Designing a Minibinder for ThiS

A phenylalanine just ahead of a glycine-rich tail is the most distinctive residue of this site on ThiS, a bacterial sulfur carrier protein. The site also includes strands that carry small nonpolar residues and glutamates, along with arginines in a loop and a helix.

The target sequence is: MNIHVNGEPREVKEGVTIAALIEQIGLDPKKVAVERNREIVPRATLRDVAVEDGDTFEIVHFVGGG

The starting binder, a helical protein of 84 residues, is: QTLAEIIIREFEILLEKVDEGNVDKNFLKTAESAFKLYRRYRRRVRRRRSESEILEDDKFQRLFVLFHRLKRELKEKFGFEFED

The predicted pose of the binder on its target:
């Protein structure tokens, strides 16, 4: 399925969680702010919410990204 | 209205203008001023709060993301690059 992360298109497998996506792009899920489709994602839900086709993410590492 | 809320609103207005293609001659000056205000606010917050406190702050998280998104869209759509 196809999504956007920080303005870049990306293909990911069905069922991947937002936390797994963050790890796949080389970031620590405990140290990022995540916006999905223009809404902030609560940090407690990152491991439980699956990525959906057409999602647009802004994922910013707090240290060094800000 | 807090300073964080003021900056959030300014970034949202700027992003709406970028999305609509409604960028006038004063847009860059306004964007530069908003970025400077955000950077000053960010510096104050980082000096006074721990990382975990900042990461749990909804308004700071929104500012953090809006800042990054606005910078990226200005670069992609108009070739303007802004400092972190």
């Amino acid at each position: 399925m196809n999504i956007h992360v920080n303005g870049e298109p990306r293909e990911v497998k069905e069922g991947v969680t937002i936390a797994a996506l963050i790890e796949q792009i080389g970031l620590d899920p405990k140290k990022v702010a995540v916006e999905r489709n223009r809404e902030i994602v609560p940090r407690a839900t990152l491991r439980d919410v699956a990525v959906e086709d057409g999602d647009t993410f802004e994922i910013v590492h707090f240290v060094g990204g800000g | 209205q807090t300073l964080a809320e003021i900056i959030i609103r300014e970034f949202e207005i700027l992003l709406e203008k970028v999305d609509e293609g409604n960028v006038d001659k004063n847009f860059l000056k306004t964007a530069e001023s908003a970025f400077k205000l955000y950077r000053r606010y960010r510096r104050r917050v980082r000096r006074r709060r721990s990382e975990s406190e900042i990461l749990e702050d909804d308004k700071f998280q929104r500012l953090f993301v809006l800042f990054h998104r606005l910078k990226r869209e200005l670069k992609e759509k108009f070739g303007f690059e802004f400092e972190d």

Every structure and outcome here comes from computation, and none has been measured in the laboratory. At the start, helix 3 of the binder lies against target K31, F62 and V63 and forms a salt bridge with R43. Helix 4 covers target A33, I40, V60 and F62 and pairs its arginines with target E35 and E58. Each candidate is made from the template, meaning the best design so far, and is compared with it.

1. E51R/R69S, in helices 3 and 4, ranks far lower than the starting template. Binder E51 originally rests on target F62 and V63, while binder R69 forms a salt bridge with target E35 and touches R38 and E58. One swap reverses a charge and the other removes one, but the candidate has no reliable modelled pose, so their effects cannot be separated. Both are dropped.

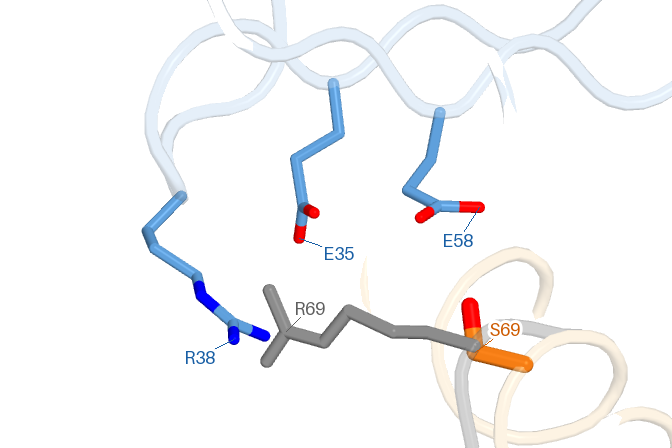
R69S is shown near target E35, R38 and E58, with the old side chain in gray, the new one in orange and target residues in blue. Throughout, dashed lines are the polar contacts of just the one model drawn; the text goes by what most predictions agree on, which may be fewer bonds.

2. With R72Y/D84E, predicted affinity is far lower, and the template stands. Binder R72, in helix 4, lies against target N6 and pairs with E58, whereas the binder's terminal D84 only grazes target G65. The candidate cannot be placed with confidence. Losing the salt bridge is the likelier cause, since tyrosine has no positive charge and D84E is a conservative swap.

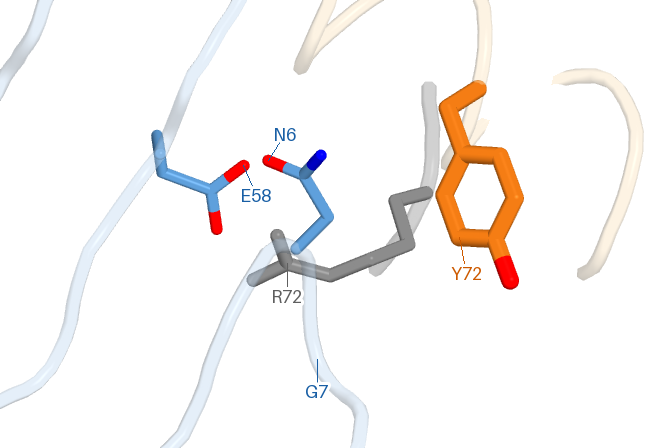
R72Y is shown with target N6, G7 and E58.

3. R46M, in helix 2, ranks higher. The arginine hardly reaches target F62, but methionine settles against the ring. A flexible nonpolar side chain probably suits this aromatic surface better than one ending in a charge. R46M enters the template.

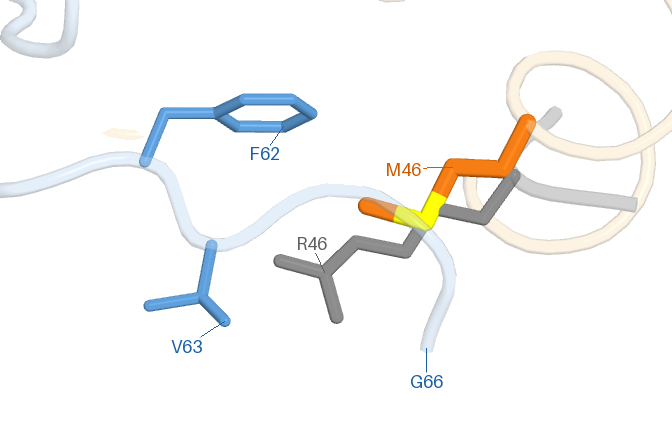
R46M appears beside target F62, V63 and G66.

4. E56D/Q61A gives a far higher predicted affinity. In the current template, E56 of helix 3 holds no steady contact, while the shorter aspartate forms a salt bridge with target R43. In helix 4, Q61 lies on target A33, and its replacement lies on target I40. Binder S52 also gains hydrogen bonds to R43, including one through the backbone. The smaller side chains may let the helices seat more closely, though neither swap can be credited alone. Both carry forward.

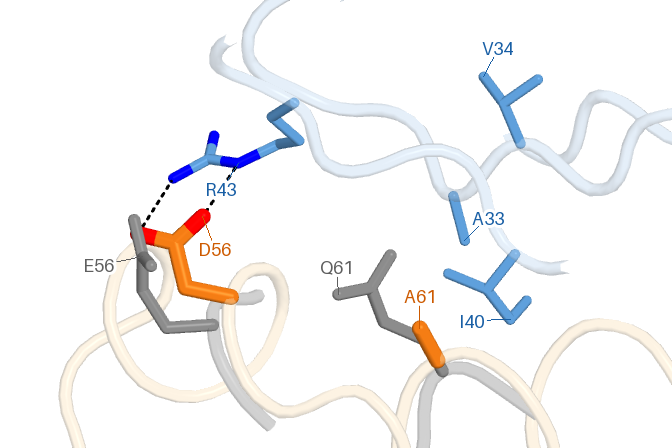
Q61A and E56D are drawn with target A33, V34, I40 and R43.

5. The candidate with L55E, in helix 3, ranks far lower and is discarded. The leucine nestles among target K31, R43 and F62, and no dependable pose emerges with glutamate. The nearby positive charges might seem to invite an acid, but the position probably needs nonpolar contact with the ring and with the hydrocarbon stems of lysine and arginine.

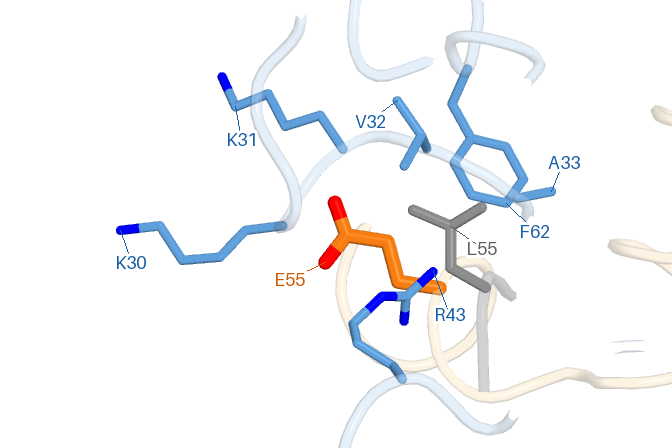
L55E is shown among target K30, K31, V32, A33, R43 and F62.

6. L55M/H68Y ranks lower. Methionine keeps the leucine's partners and adds target V32, while tyrosine in helix 4 rests on target V60 as histidine does. However, the backbone hydrogen bond between binder S52 and target R43 disappears. Either swap might nudge helix 3 out of place, and neither is kept.

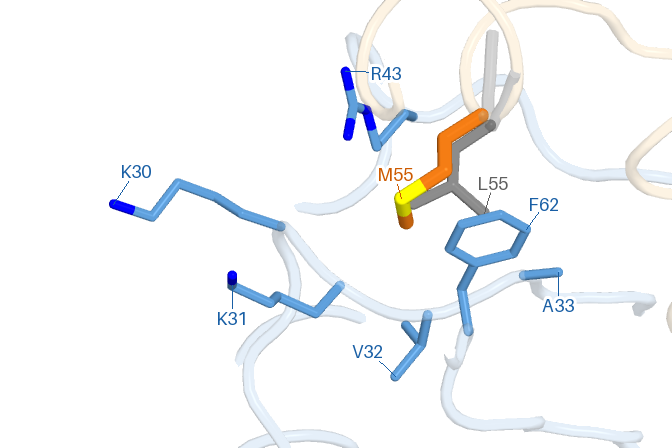
L55M is shown among target K30, K31, V32, A33, R43 and F62.

7. Predicted affinity is higher with D58P/R62M, both in helix 4. Binder position 58 only brushes target I40 before and after. At binder position 62, methionine keeps the contact with I40 but gives up the arginine's hydrogen bond to the backbone of target R38. These contacts do not explain the gain. Methionine may suit the nonpolar I40 better, or proline may steady the start of the helix. The template takes both swaps.

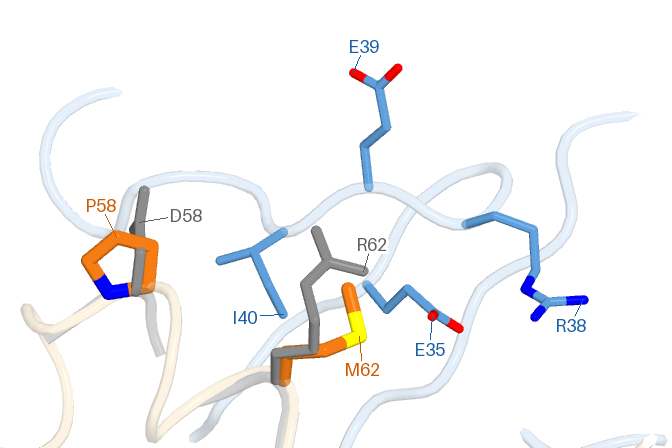
R62M and D58P appear with target E35, R38, E39 and I40.

8. R42M/V65D ranks far lower, leaving the template unchanged. Binder R42, in helix 2, hydrogen-bonds to the backbone of target G66, and binder V65, in helix 4, sits against target A33, E35 and E58. The candidate's placement is too uncertain to read contacts from. An aspartate beside two glutamates would be expected to repel them, although methionine's inability to donate the hydrogen bond may also matter.

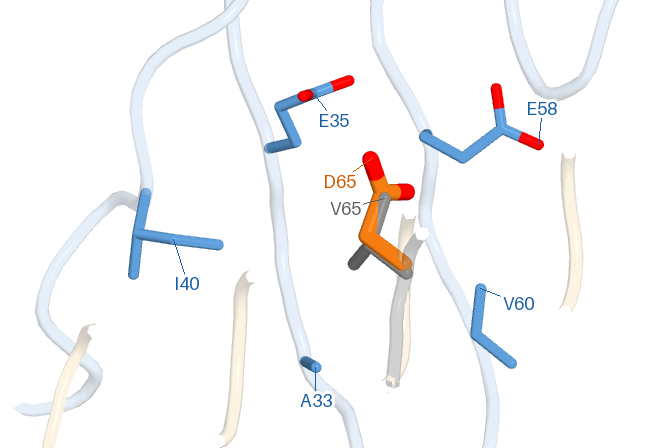
V65D, laid onto the earlier design's pose, is shown with target A33, E35, I40, E58 and V60.

9. For Y38K, in helix 2, predicted affinity is lower. The tyrosine has no lasting contact with the target, and lysine gains a hydrogen bond to the backbone of target G66. Meanwhile binder F60 loses its contact with target F62. A bond to a presumably mobile tail may be poor compensation for aromatic packing, and the template keeps Y38.

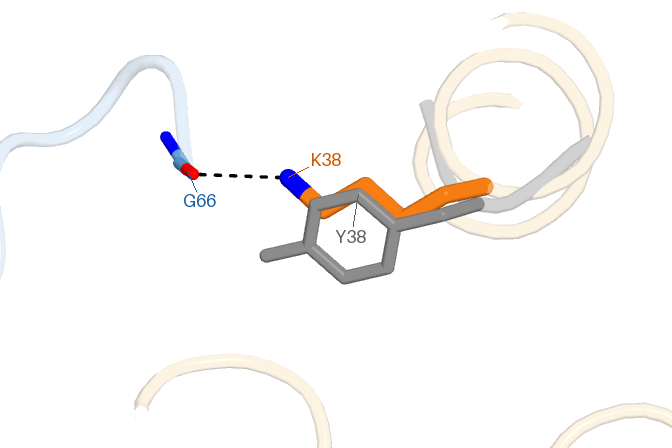
Y38K is drawn with target G66.

10. R69L ranks about the same as the template. The arginine pairs with target E35 and lies against E58, but it also sits near the like charge of target R38. Leucine makes only glancing contact with R38 and E58. The lost attraction and the relieved repulsion may roughly cancel. R69 stays.

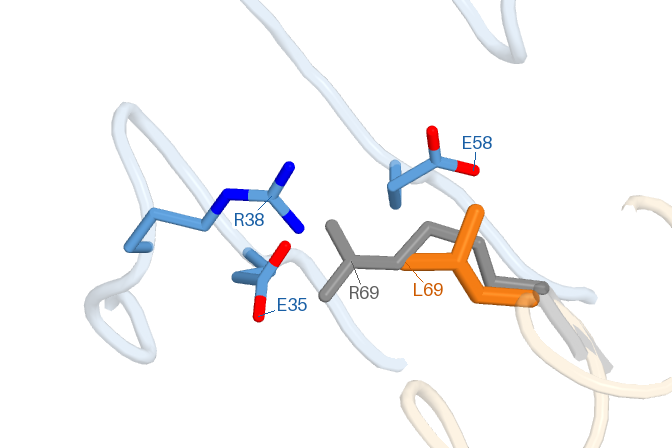
R69L is shown with target E35, R38 and E58.

11. E51A leaves predicted affinity essentially unchanged. Alanine touches target F62 just as glutamate does, which suggests that this contact in helix 3 needs neither the charge nor the full length of the side chain. The swap is not adopted.

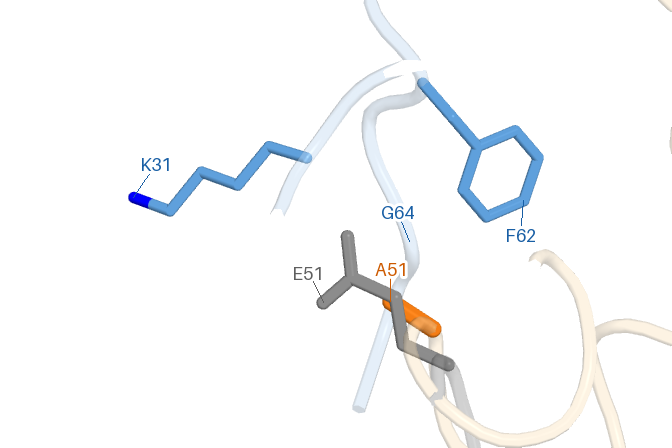
E51A appears near target K31, F62 and G64.

12. The pair I54Q/R69L ranks far lower and is set aside. Glutamine in helix 3 still meets target F62, and leucine touches target E58 without the salt bridge to E35. The backbone hydrogen bond between binder S52 and target R43 is lost. Binder M62 gains contact with target E39, and binder E76 no longer sits near target E8. Because R69L alone is about neutral, I54Q is the probable cause, perhaps because a polar amide covers the ring less well than isoleucine.

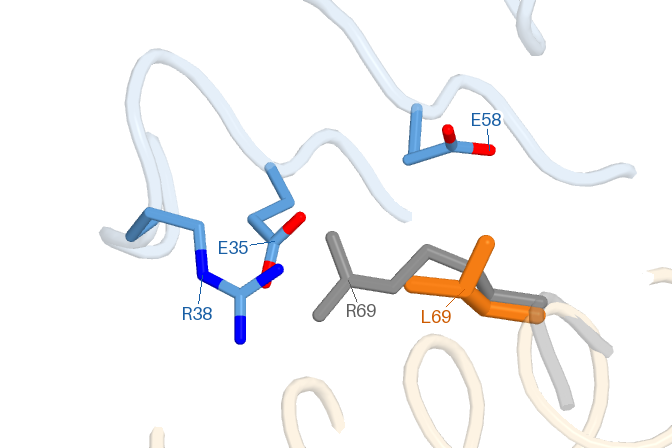
The R69L swap of this pair is drawn with target E35, R38 and E58.

13. Predicted affinity is far lower for F64H/H68E, both in helix 4. Binder F64 spans target A33, V60, H61 and F62. Histidine keeps V60 and F62 and hydrogen-bonds to the H61 backbone, but loses A33. Glutamate at binder position 68 remains on V60. Elsewhere, binder R42 reaches target F62, and binder R69 loses its salt bridge with target E35. Polar groups seem ill suited to this largely nonpolar patch, though the blame cannot be divided. Neither swap is retained.

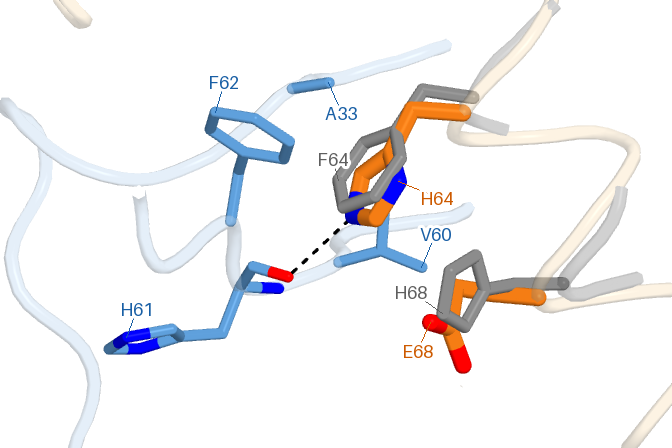
F64H and H68E are shown with target A33, V60, H61 and F62.

14. L55I/R72G ranks far lower, and the template holds. Binder L55 contacts target K31, A33, R43 and F62, while binder R72 bonds to the backbone of target N6 and pairs with E58. No trustworthy pose is found for the candidate. Glycine cannot make the arginine's contacts and tends to weaken helices, and isoleucine branches closer to the backbone than leucine, so either swap could be responsible.

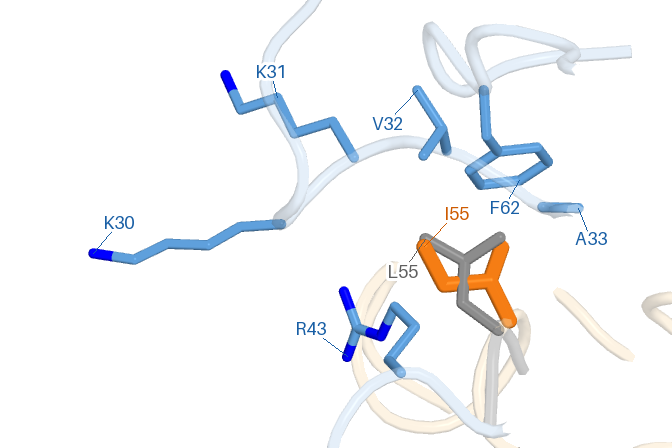
L55I is shown among target K30, K31, V32, A33, R43 and F62.

15. With F60W/M62N, in helix 4, the candidate ranks lower. Binder F60 leans on target F62, whereas tryptophan finds no stable partner. Asparagine stays on target I40, as methionine does, and the backbone hydrogen bond between binder S52 and target R43 is lost. The larger ring may fit poorly, or the amide may be a poor match for I40. Both swaps are dropped.

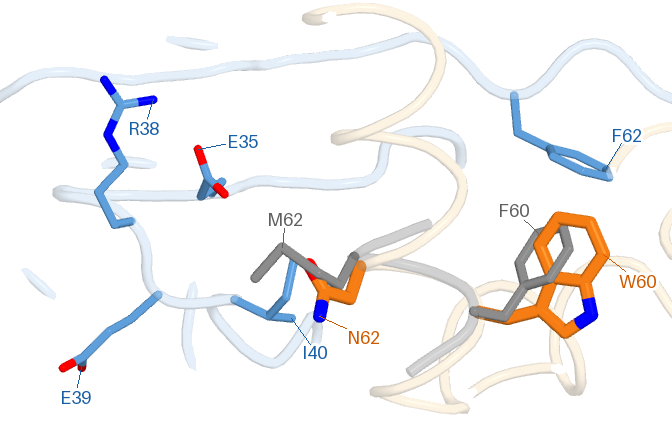
M62N and F60W appear with target E35, R38, E39, I40 and F62.

16. S52D/F64L ranks higher. In helix 3, aspartate replaces the serine's hydrogen bonds to target R43 with a salt bridge. In helix 4, leucine keeps target A33 and F62 but releases V60 and H61. Binder H68 now reaches target N6, binder R69 gains a salt bridge with target E58, and binder V65 leaves target A33. The added charge pairing may outweigh the lost packing, but neither swap is tested alone. Both are kept.

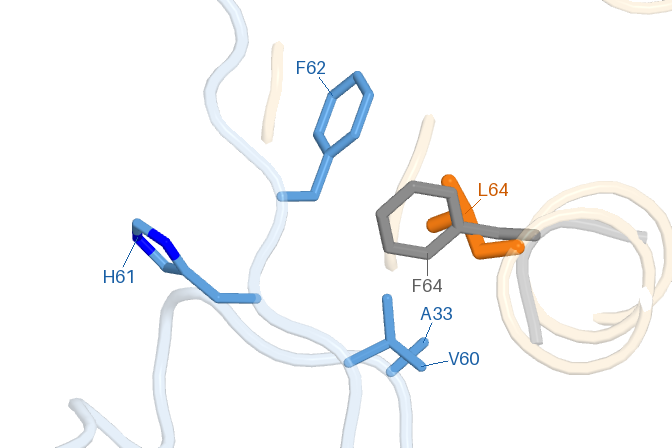
F64L is drawn with target A33, V60, H61 and F62.

The best design overall carries R46M/S52D/E56D/D58P/Q61A/R62M/F64L. It ranks far higher than the start, and its interface is predicted with confidence.

Its sequence is: QTLAEIIIREFEILLEKVDEGNVDKNFLKTAESAFKLYRRYRRRVMRRRSEDEILDDPKFAMLLVLFHRLKRELKEKFGFEFED

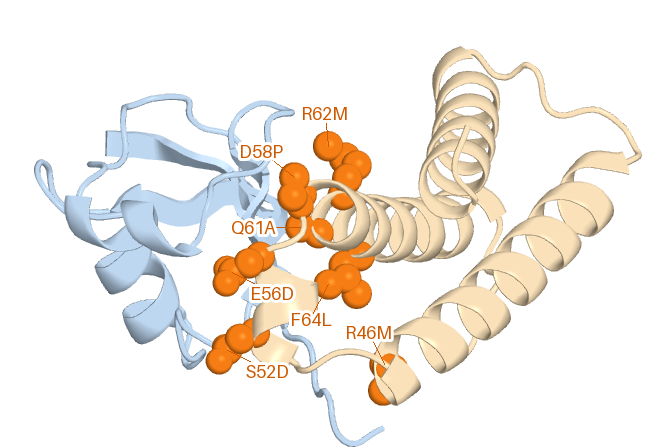
The whole final complex is shown with the target in pale blue, the binder in pale orange and the side chains that differ from the start as orange spheres.

The predictions favor a binder that surrounds target F62 with nonpolar side chains, here M46, I54, L55, F60 and L64. Leucine is the best supported choice at binder position 55, while position 64 need not be aromatic. Against target I40, the favored design places a small residue at binder position 61 and methionine at 62, although each arrives together with another swap.

Around this core, the predictions favor complementary charges. Binder D52 and D56 pair with target R43, binder R72 engages target E58 and N6, and binder R69 pairs with target E35 and E58. Binder V65 offers those glutamates an uncharged neighbor, and binder H68 covers target V60 while hydrogen-bonding to E58. Binder positions 51 and 69 appear more forgiving, since they accept alanine and leucine respectively in an earlier template. The swaps to avoid, as far as these mostly paired comparisons show, put polar or charged groups into the cluster around target F62, place an acid at binder position 65, remove binder R72, or trade packing on F62 for a hydrogen bond to the target's tail.